Fitting a minibinder to a helical site on a chemotaxis protein

The target, a chemotaxis protein from Rhodobacterales, posed a problem of mixed chemistry. Along two helical stretches and the loop between them, nonpolar side chains lay beside carboxylates, amides and exposed backbone. A binder had to cover the hydrocarbon without stripping polar groups of water and leaving them unpaired.

Target sequence: MSTSIPLNILMERLGKQLHRLAEMGADIEDAVGRTISRTAPSPSDLPTLQEIDNLVQSLQGLAGYVERLADQVDTIVRVDTSEPIRAVNQKSLAAVLIGCDTVAVEAGSADFF

Starting binder, 63 residues: SEEDERQIREVLERHRPEFERLLRRMKNATKTQRLILKIEFYLKHEGELDNGGAFWDYLRAIP

Co-folded model of the target and the binder:
């Protein structure tokens, strides 16, 4: 498996994963909003919704920003991912970032490679 | 009830510019942002009437 990856490809993969996280956040946001709206709200409901809204908006913004940066990076620029990938504990995410993108997901969330 | 509706109308009329601003802001807001705006208005004014539940039911129903 190659640990030397074109930087622009890595950034595109990262952007795609940030979009995926934003979609998950939006699903959580919908569920929380339905729960809160059932009854008269309390003051603590505002910061909860504001934090979730900020989370989703931030992930969307970062995804779009990273994807646009990737468009500006020369394809000759490569990075060695062998050390940075060690910070990614979620094995399915690590597999996608380094280009092994389907096997760990099919085996379950805890399984990889 | 009729009394709840009367009290709600009174609150909305008392704060009509604020309520109309709420409606304008909701036009371009996401679903969550609309909920936040409704909660802010509710919390600011619910003490001005007796039935907060009816007040919330009214605000929640605004599309």
């Amino acid at each position: 498996m190659s640990t030397s990856i074109p930087l622009n490809i890595l950034m595109e993969r990262l952007g795609k994963q940030l979009h995926r996280l934003a979609e998950m956040g939006a699903d959580i946001e919908d569920a929380v909003g339905r729960t809160i709206s059932r009854t008269a709200p309390s003051p603590s409901d505002l910061p909860t919704l504001q934090e979730i809204d900020n989370l989703v908006q931030s992930l969307q913004g970062l995804a779009g920003y990273v994807e646009r940066l990737a468009d500006q990076v020369d394809t000759i620029v490569r990075v060695d991912t062998s050390e940075p990938i060690r910070a990614v504990n979620q094995k399915s995410l690590a597999a996608v970032l380094i280009g092994c993108d389907t096997v760990a997901v099919e085996a379950g969330s805890a399984d990889f490679f | 009830s009729e009394e709840d509706e009367r009290q709600i109308r009174e609150v909305l009329e008392r704060h009509r510019p604020e309520f109309e601003r709420l409606l304008r802001r909701m036009k371009n807001a996401t679903k969550t942002q609309r909920l936040i705006l409704k909660i802010e208005f509710y919390l600011k004014h619910e003490g001005e009437l007796d039935n907060g539940g009816a007040f919330w039911d009214y605000l929640r129903a605004i599309p």

All structures were computed, and the effect of each substitution was inferred from the modelled interface rather than measured. Every variant was built from the current lead and compared with it.

The first variant was I36F/Y42K, both in the binder's second helix. I36 had rested against target L46, L49 and Q50, and Y42 against the target's loop residues A40 and P41. The pair was predicted to lower affinity sharply, and no reliable complex emerged. A bulky ring may have crowded one patch, or a charge may have suited the other poorly.

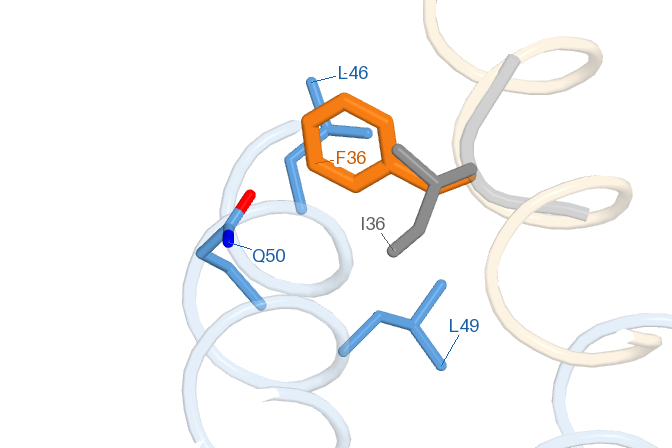
Binder I36F near target L46, L49 and Q50, with the old side chain gray, the new one orange and target residues blue. Each close-up shows one of several predicted models, with close polar atoms joined by dashes; the discussion ignores those that don't recur across predictions.

L35V/E40D/L43M altered the same helix. Binder L35 had touched target G33 and L49, E40 had touched target L46, and L43 had covered target S42, P43 and L46. With these substitutions, the association was expected to weaken greatly. The binder found no dependable placement, and although shorter or more flexible side chains might fit less snugly, none could be singled out.

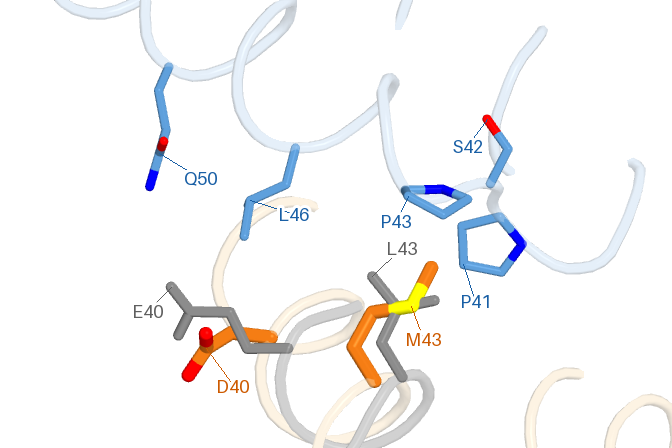
Binder L43M and E40D near target P41, S42, P43, L46 and Q50.

Q33N/W56M came next. Binder Q33 had only grazed target D53 and Q57, whereas W56, in the third helix, lay across target S37, T39, A40 and P41 and hydrogen-bonded to the backbone of S37 and T39. Predicted engagement fell far below that of the current lead, with no trustworthy arrangement to inspect. Methionine lacks both the broad face and the NH donor of an indole, making it the likelier cause.

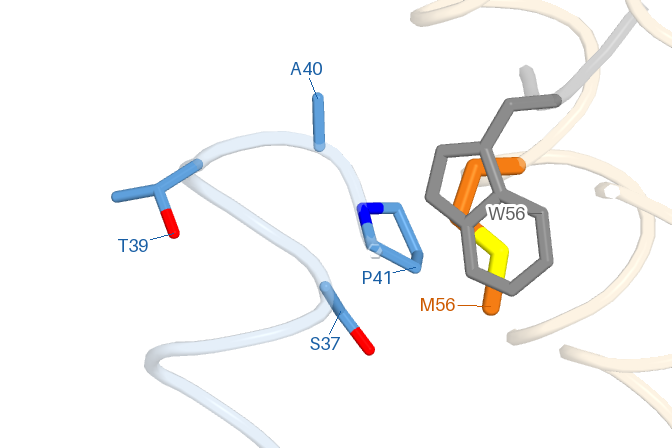
Binder W56M near target S37, T39, A40 and P41.

T32->F replaced a second-helix threonine that had touched and hydrogen-bonded to target E29. Computed binding improved, and this variant became the current lead. The ring gave up the hydrogen bond but reached target L49, I52 and D53 as well as E29, while binder Q33 gained a hydrogen bond to target D53. Covering nonpolar surface beyond threonine's reach probably outweighed the lost polar bond.

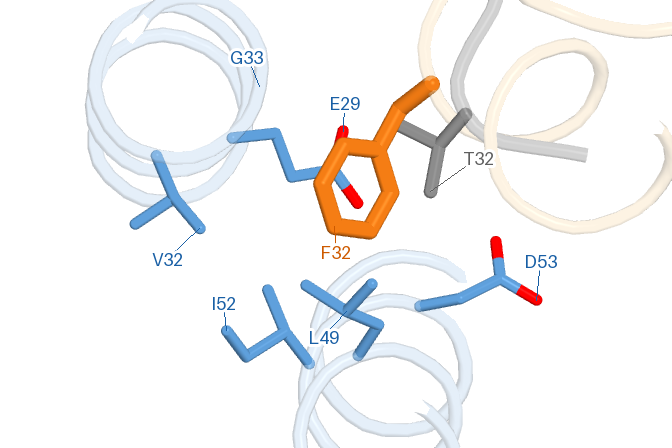
Binder T32F among target E29, V32, G33, L49, I52 and D53.

F32W/L43D enlarged that ring, which sat on target E29, L49, I52 and D53, and put an acid in place of the binder leucine on target S42, P43 and L46. The model indicated a much looser complex. Tryptophan added contacts with target V32 and G33 and a hydrogen bond to the backbone of L49, but aspartate retained only target P43. Lost nonpolar cover at binder position 43 was a plausible cause, though the tryptophan was never tested alone.

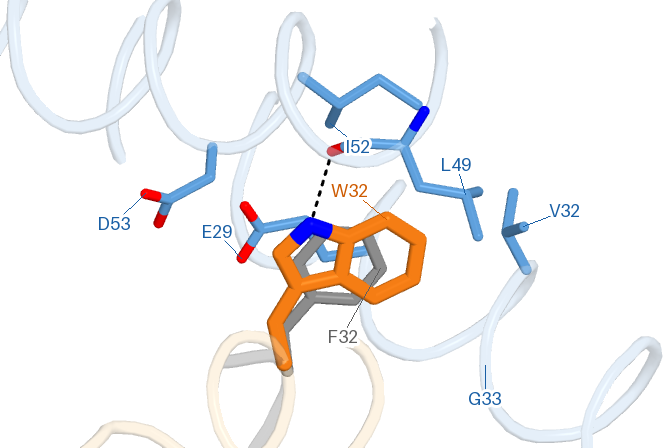
Binder F32W among target E29, V32, G33, L49, I52 and D53.

G53->M added a side chain in the binder's third helix, where glycine had made no lasting target contact. Predicted affinity was essentially unaltered, and the substitution was not kept. Methionine reached target T39 and A40, but contact at this edge of the site apparently counted for little.

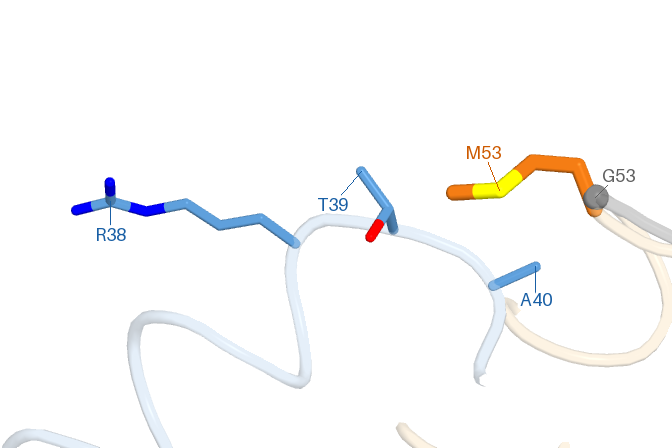
Binder G53M near target R38, T39 and A40.

In I36H/E40D/Y42Q, binder I36 had touched target L49, Q50 and D53, E40 had touched target L46 and hydrogen-bonded to Q50, and Y42 had covered target A40 and P41. The interaction was expected to become far weaker, and no credible complex formed. As in the first variant, binder positions 36 and 42 had changed together, suggesting that at least one depended on its original shape or nonpolar surface.

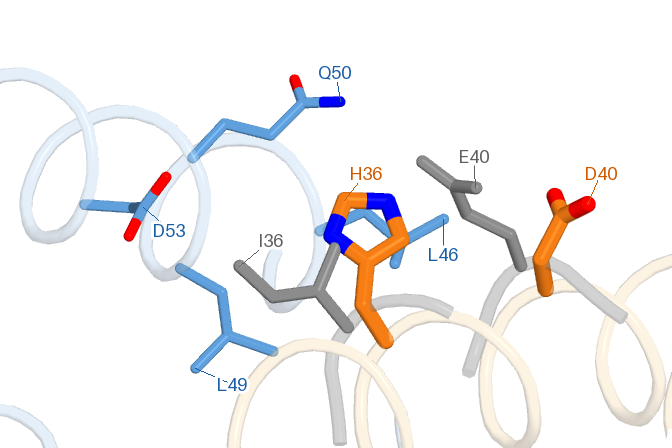
Binder I36H and E40D near target L46, L49, Q50 and D53.

I39S/Y42F/G53M surrounded the target's loop. Binder I39 had touched target P41, Y42 had touched target A40 and P41, and G53 had no steady partner. Modelled engagement rose, and all three substitutions passed into the current lead. Serine and phenylalanine kept their predecessors' partners, while methionine only brushed target R38, T39 and A40. Binder L43 now reached target P41, and W56 exchanged its backbone hydrogen bond to target T39 for one to target I36. The helices may have settled more closely around the loop, but no single substitution could be credited.

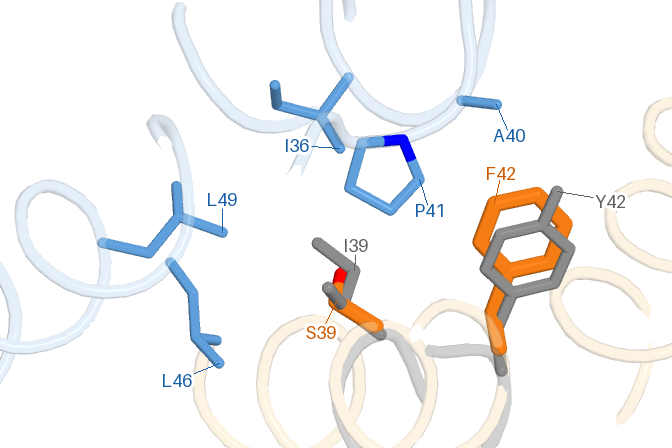
Binder I39S and Y42F near target I36, A40, P41, L46 and L49.

F32T/S39I/F42Y restored three starting residues. Binder F32 had spanned target E29, L49, I52 and D53, S39 had touched target P41, and F42 had touched target A40 and P41. Computed binding worsened greatly. Threonine regained its hydrogen bond to target E29 but missed L49 and I52, and binder Q33 lost its hold on target D53. Isoleucine added target L46 and tyrosine kept the same partners, so the missing ring at binder position 32 seemed the main cost.

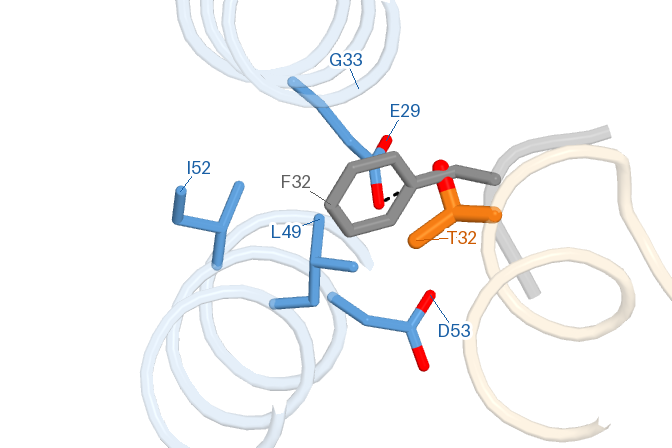
Binder F32T near target E29, G33, L49, I52 and D53.

R34K/R60V changed two binder arginines. R34, in the second helix, had no steady target contact, while R60, in the third, touched target S37 and hydrogen-bonded to its backbone. The prediction was for tighter binding, and both substitutions joined the current lead. Lysine also made no steady contact, and valine touched target S37 without the hydrogen bond. The contacts did not explain the gain.

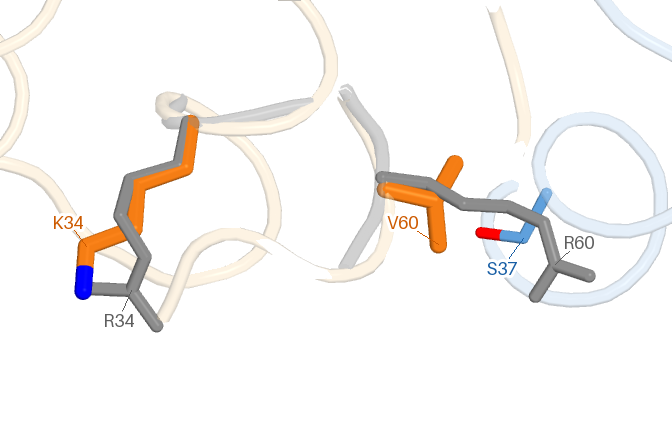
Binder R60V and R34K, with target S37.

F32M/F42R replaced the binder's ring on target E29, L49, I52 and D53 and its ring on target A40 and P41. Predicted affinity dropped steeply. Methionine missed target I52, and arginine traded nonpolar packing for a hydrogen bond to the backbone of target P41. Binder E40 also lost target L46 and Q50. Flexible chains seemed poor replacements for flat rings, although the two effects could not be separated.

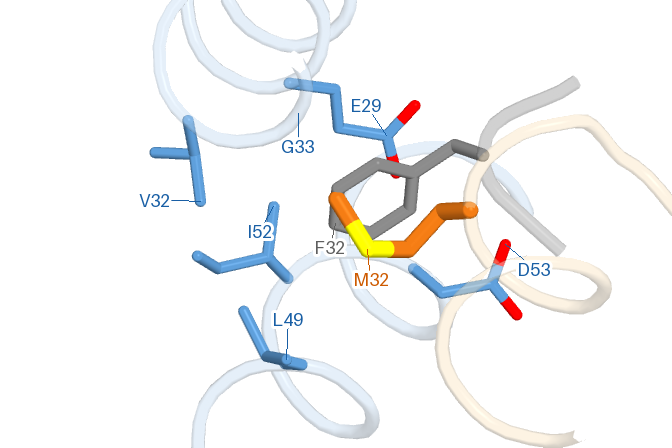
Binder F32M among target E29, V32, G33, L49, I52 and D53.

F32->T, made alone, removed the binder's ring from target E29, L49, I52 and D53. The complex was expected to weaken markedly. Threonine touched only target E29, to which it hydrogen-bonded, and binder Q33 and I36 both lost target D53. This isolated the phenylalanine's contribution and suggested that it helped seat its neighbors as well as covering nonpolar surface.

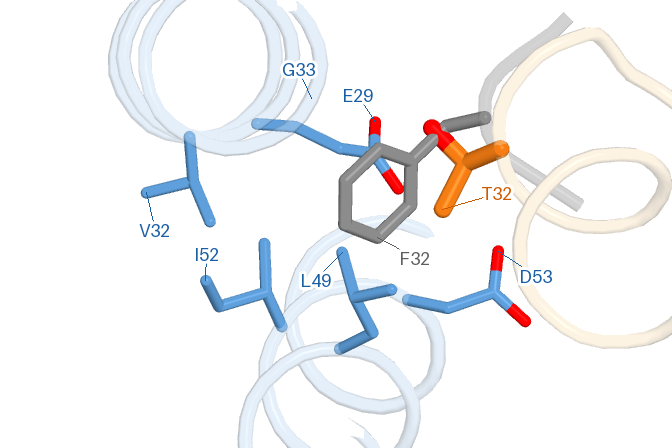
Binder F32T, the only substitution in this variant, near target E29, V32, G33, L49, I52 and D53.

S39Y/L43A moved bulk one turn along the binder's second helix. S39 had touched target P41, and L43 had covered target P41, S42, P43 and L46. Predicted engagement was reduced relative to the current lead. Tyrosine reached target P41, P43 and L46 and hydrogen-bonded to the backbone of P41, but alanine made no steady contact, and binder F42 lost target P41. The ring probably compensated only partly for the missing leucine.

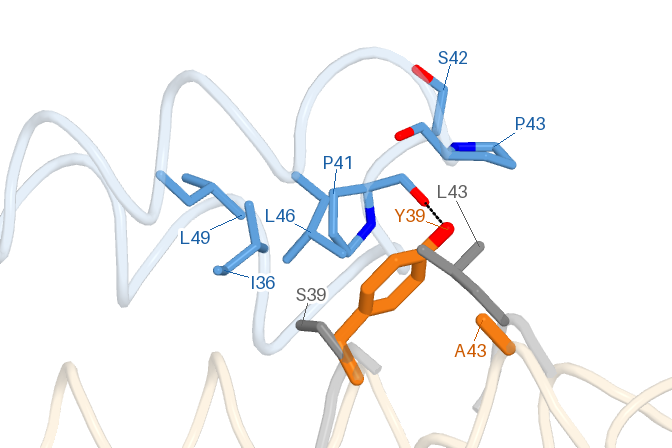
Binder S39Y and L43A near target I36, P41, S42, P43, L46 and L49.

E40->D shortened the binder acid that touched target L46 and hydrogen-bonded to Q50. Computed binding held about steady, and the current lead kept glutamate. Aspartate retained the L46 contact without the hydrogen bond, which therefore seemed dispensable. The large losses in earlier variants containing E40->D probably arose from the accompanying substitutions.

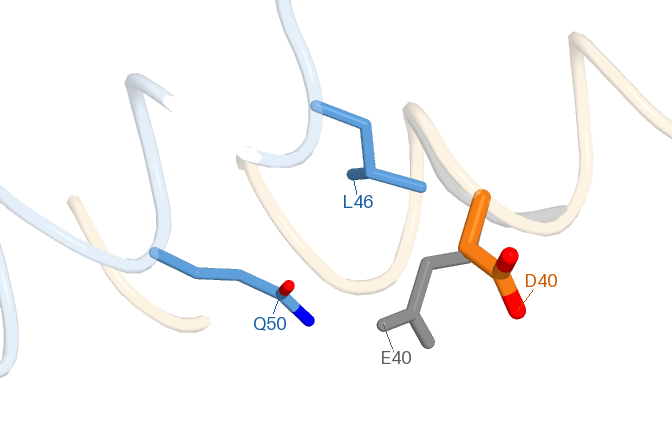
Binder E40D near target L46 and Q50.

F32T/S39I/M53G made another set of reversions. Binder F32 had covered target E29, L49, I52 and D53, S39 had touched target P41, and M53 had skimmed target R38, T39 and A40. The model pointed to far looser binding. Isoleucine added target I36 and L46, and glycine made no steady contact. Threonine again missed target L49 and I52, and binder Q33 lost target D53, consistent with the cost of F32->T alone.

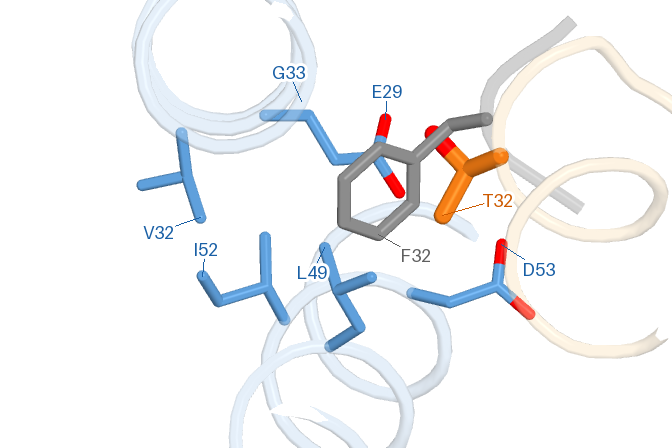
Binder F32T, from the triple reversion, near target E29, V32, G33, L49, I52 and D53.

Q33A/L35K changed the binder glutamine that hydrogen-bonded to target D53 and the leucine that rested on target G33 and I36. Predicted affinity decreased greatly, and no reliable binding geometry remained. Removing a partner for the carboxylate, placing a charge against nonpolar surface, or both, may have been responsible.

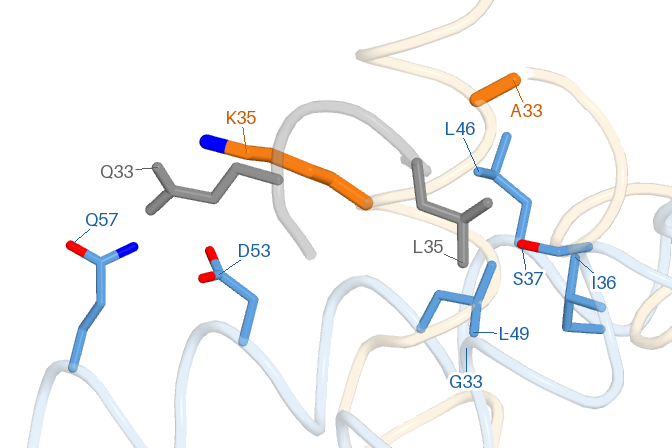
Binder L35K and Q33A, laid onto the earlier design's pose, near target G33, I36, S37, L46, L49, D53 and Q57.

The best design overall carried T32F/R34K/I39S/Y42F/G53M/R60V. Its interface was modelled with confidence, and its predicted binding was far better than that of the starting binder.

Final binder: SEEDERQIREVLERHRPEFERLLRRMKNATKFQKLILKSEFFLKHEGELDNGMAFWDYLVAIP

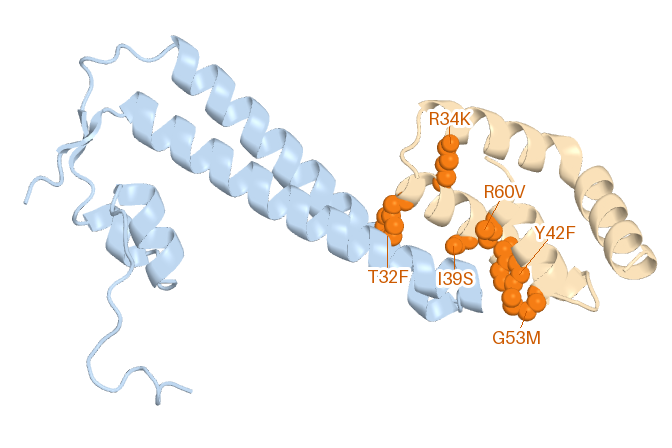
The whole final complex, with the target pale blue, the binder pale orange and side chains differing from the start as orange spheres.

The predictions most clearly favored phenylalanine at binder position 32, reaching target L49 and I52, with Q33 beside it pairing with target D53. Evidence from combined substitutions also favored aliphatic L35 and I36 against the target's helices, and an aromatic ring at binder position 42 with leucine at 43 around target P41. Binder W56 supplied both a broad face and a backbone hydrogen bond near that loop. Serine at binder position 39 and valine at 60 were accommodated, while position 53 and the length of the acid at 40 mattered little. The predictions disfavored threonine at position 32, as well as combinations that removed the rings at 42 or 56, shrank L43, or put charge at 35, 42 or 43. Additional hydrogen bonds did not appear to repay lost nonpolar packing.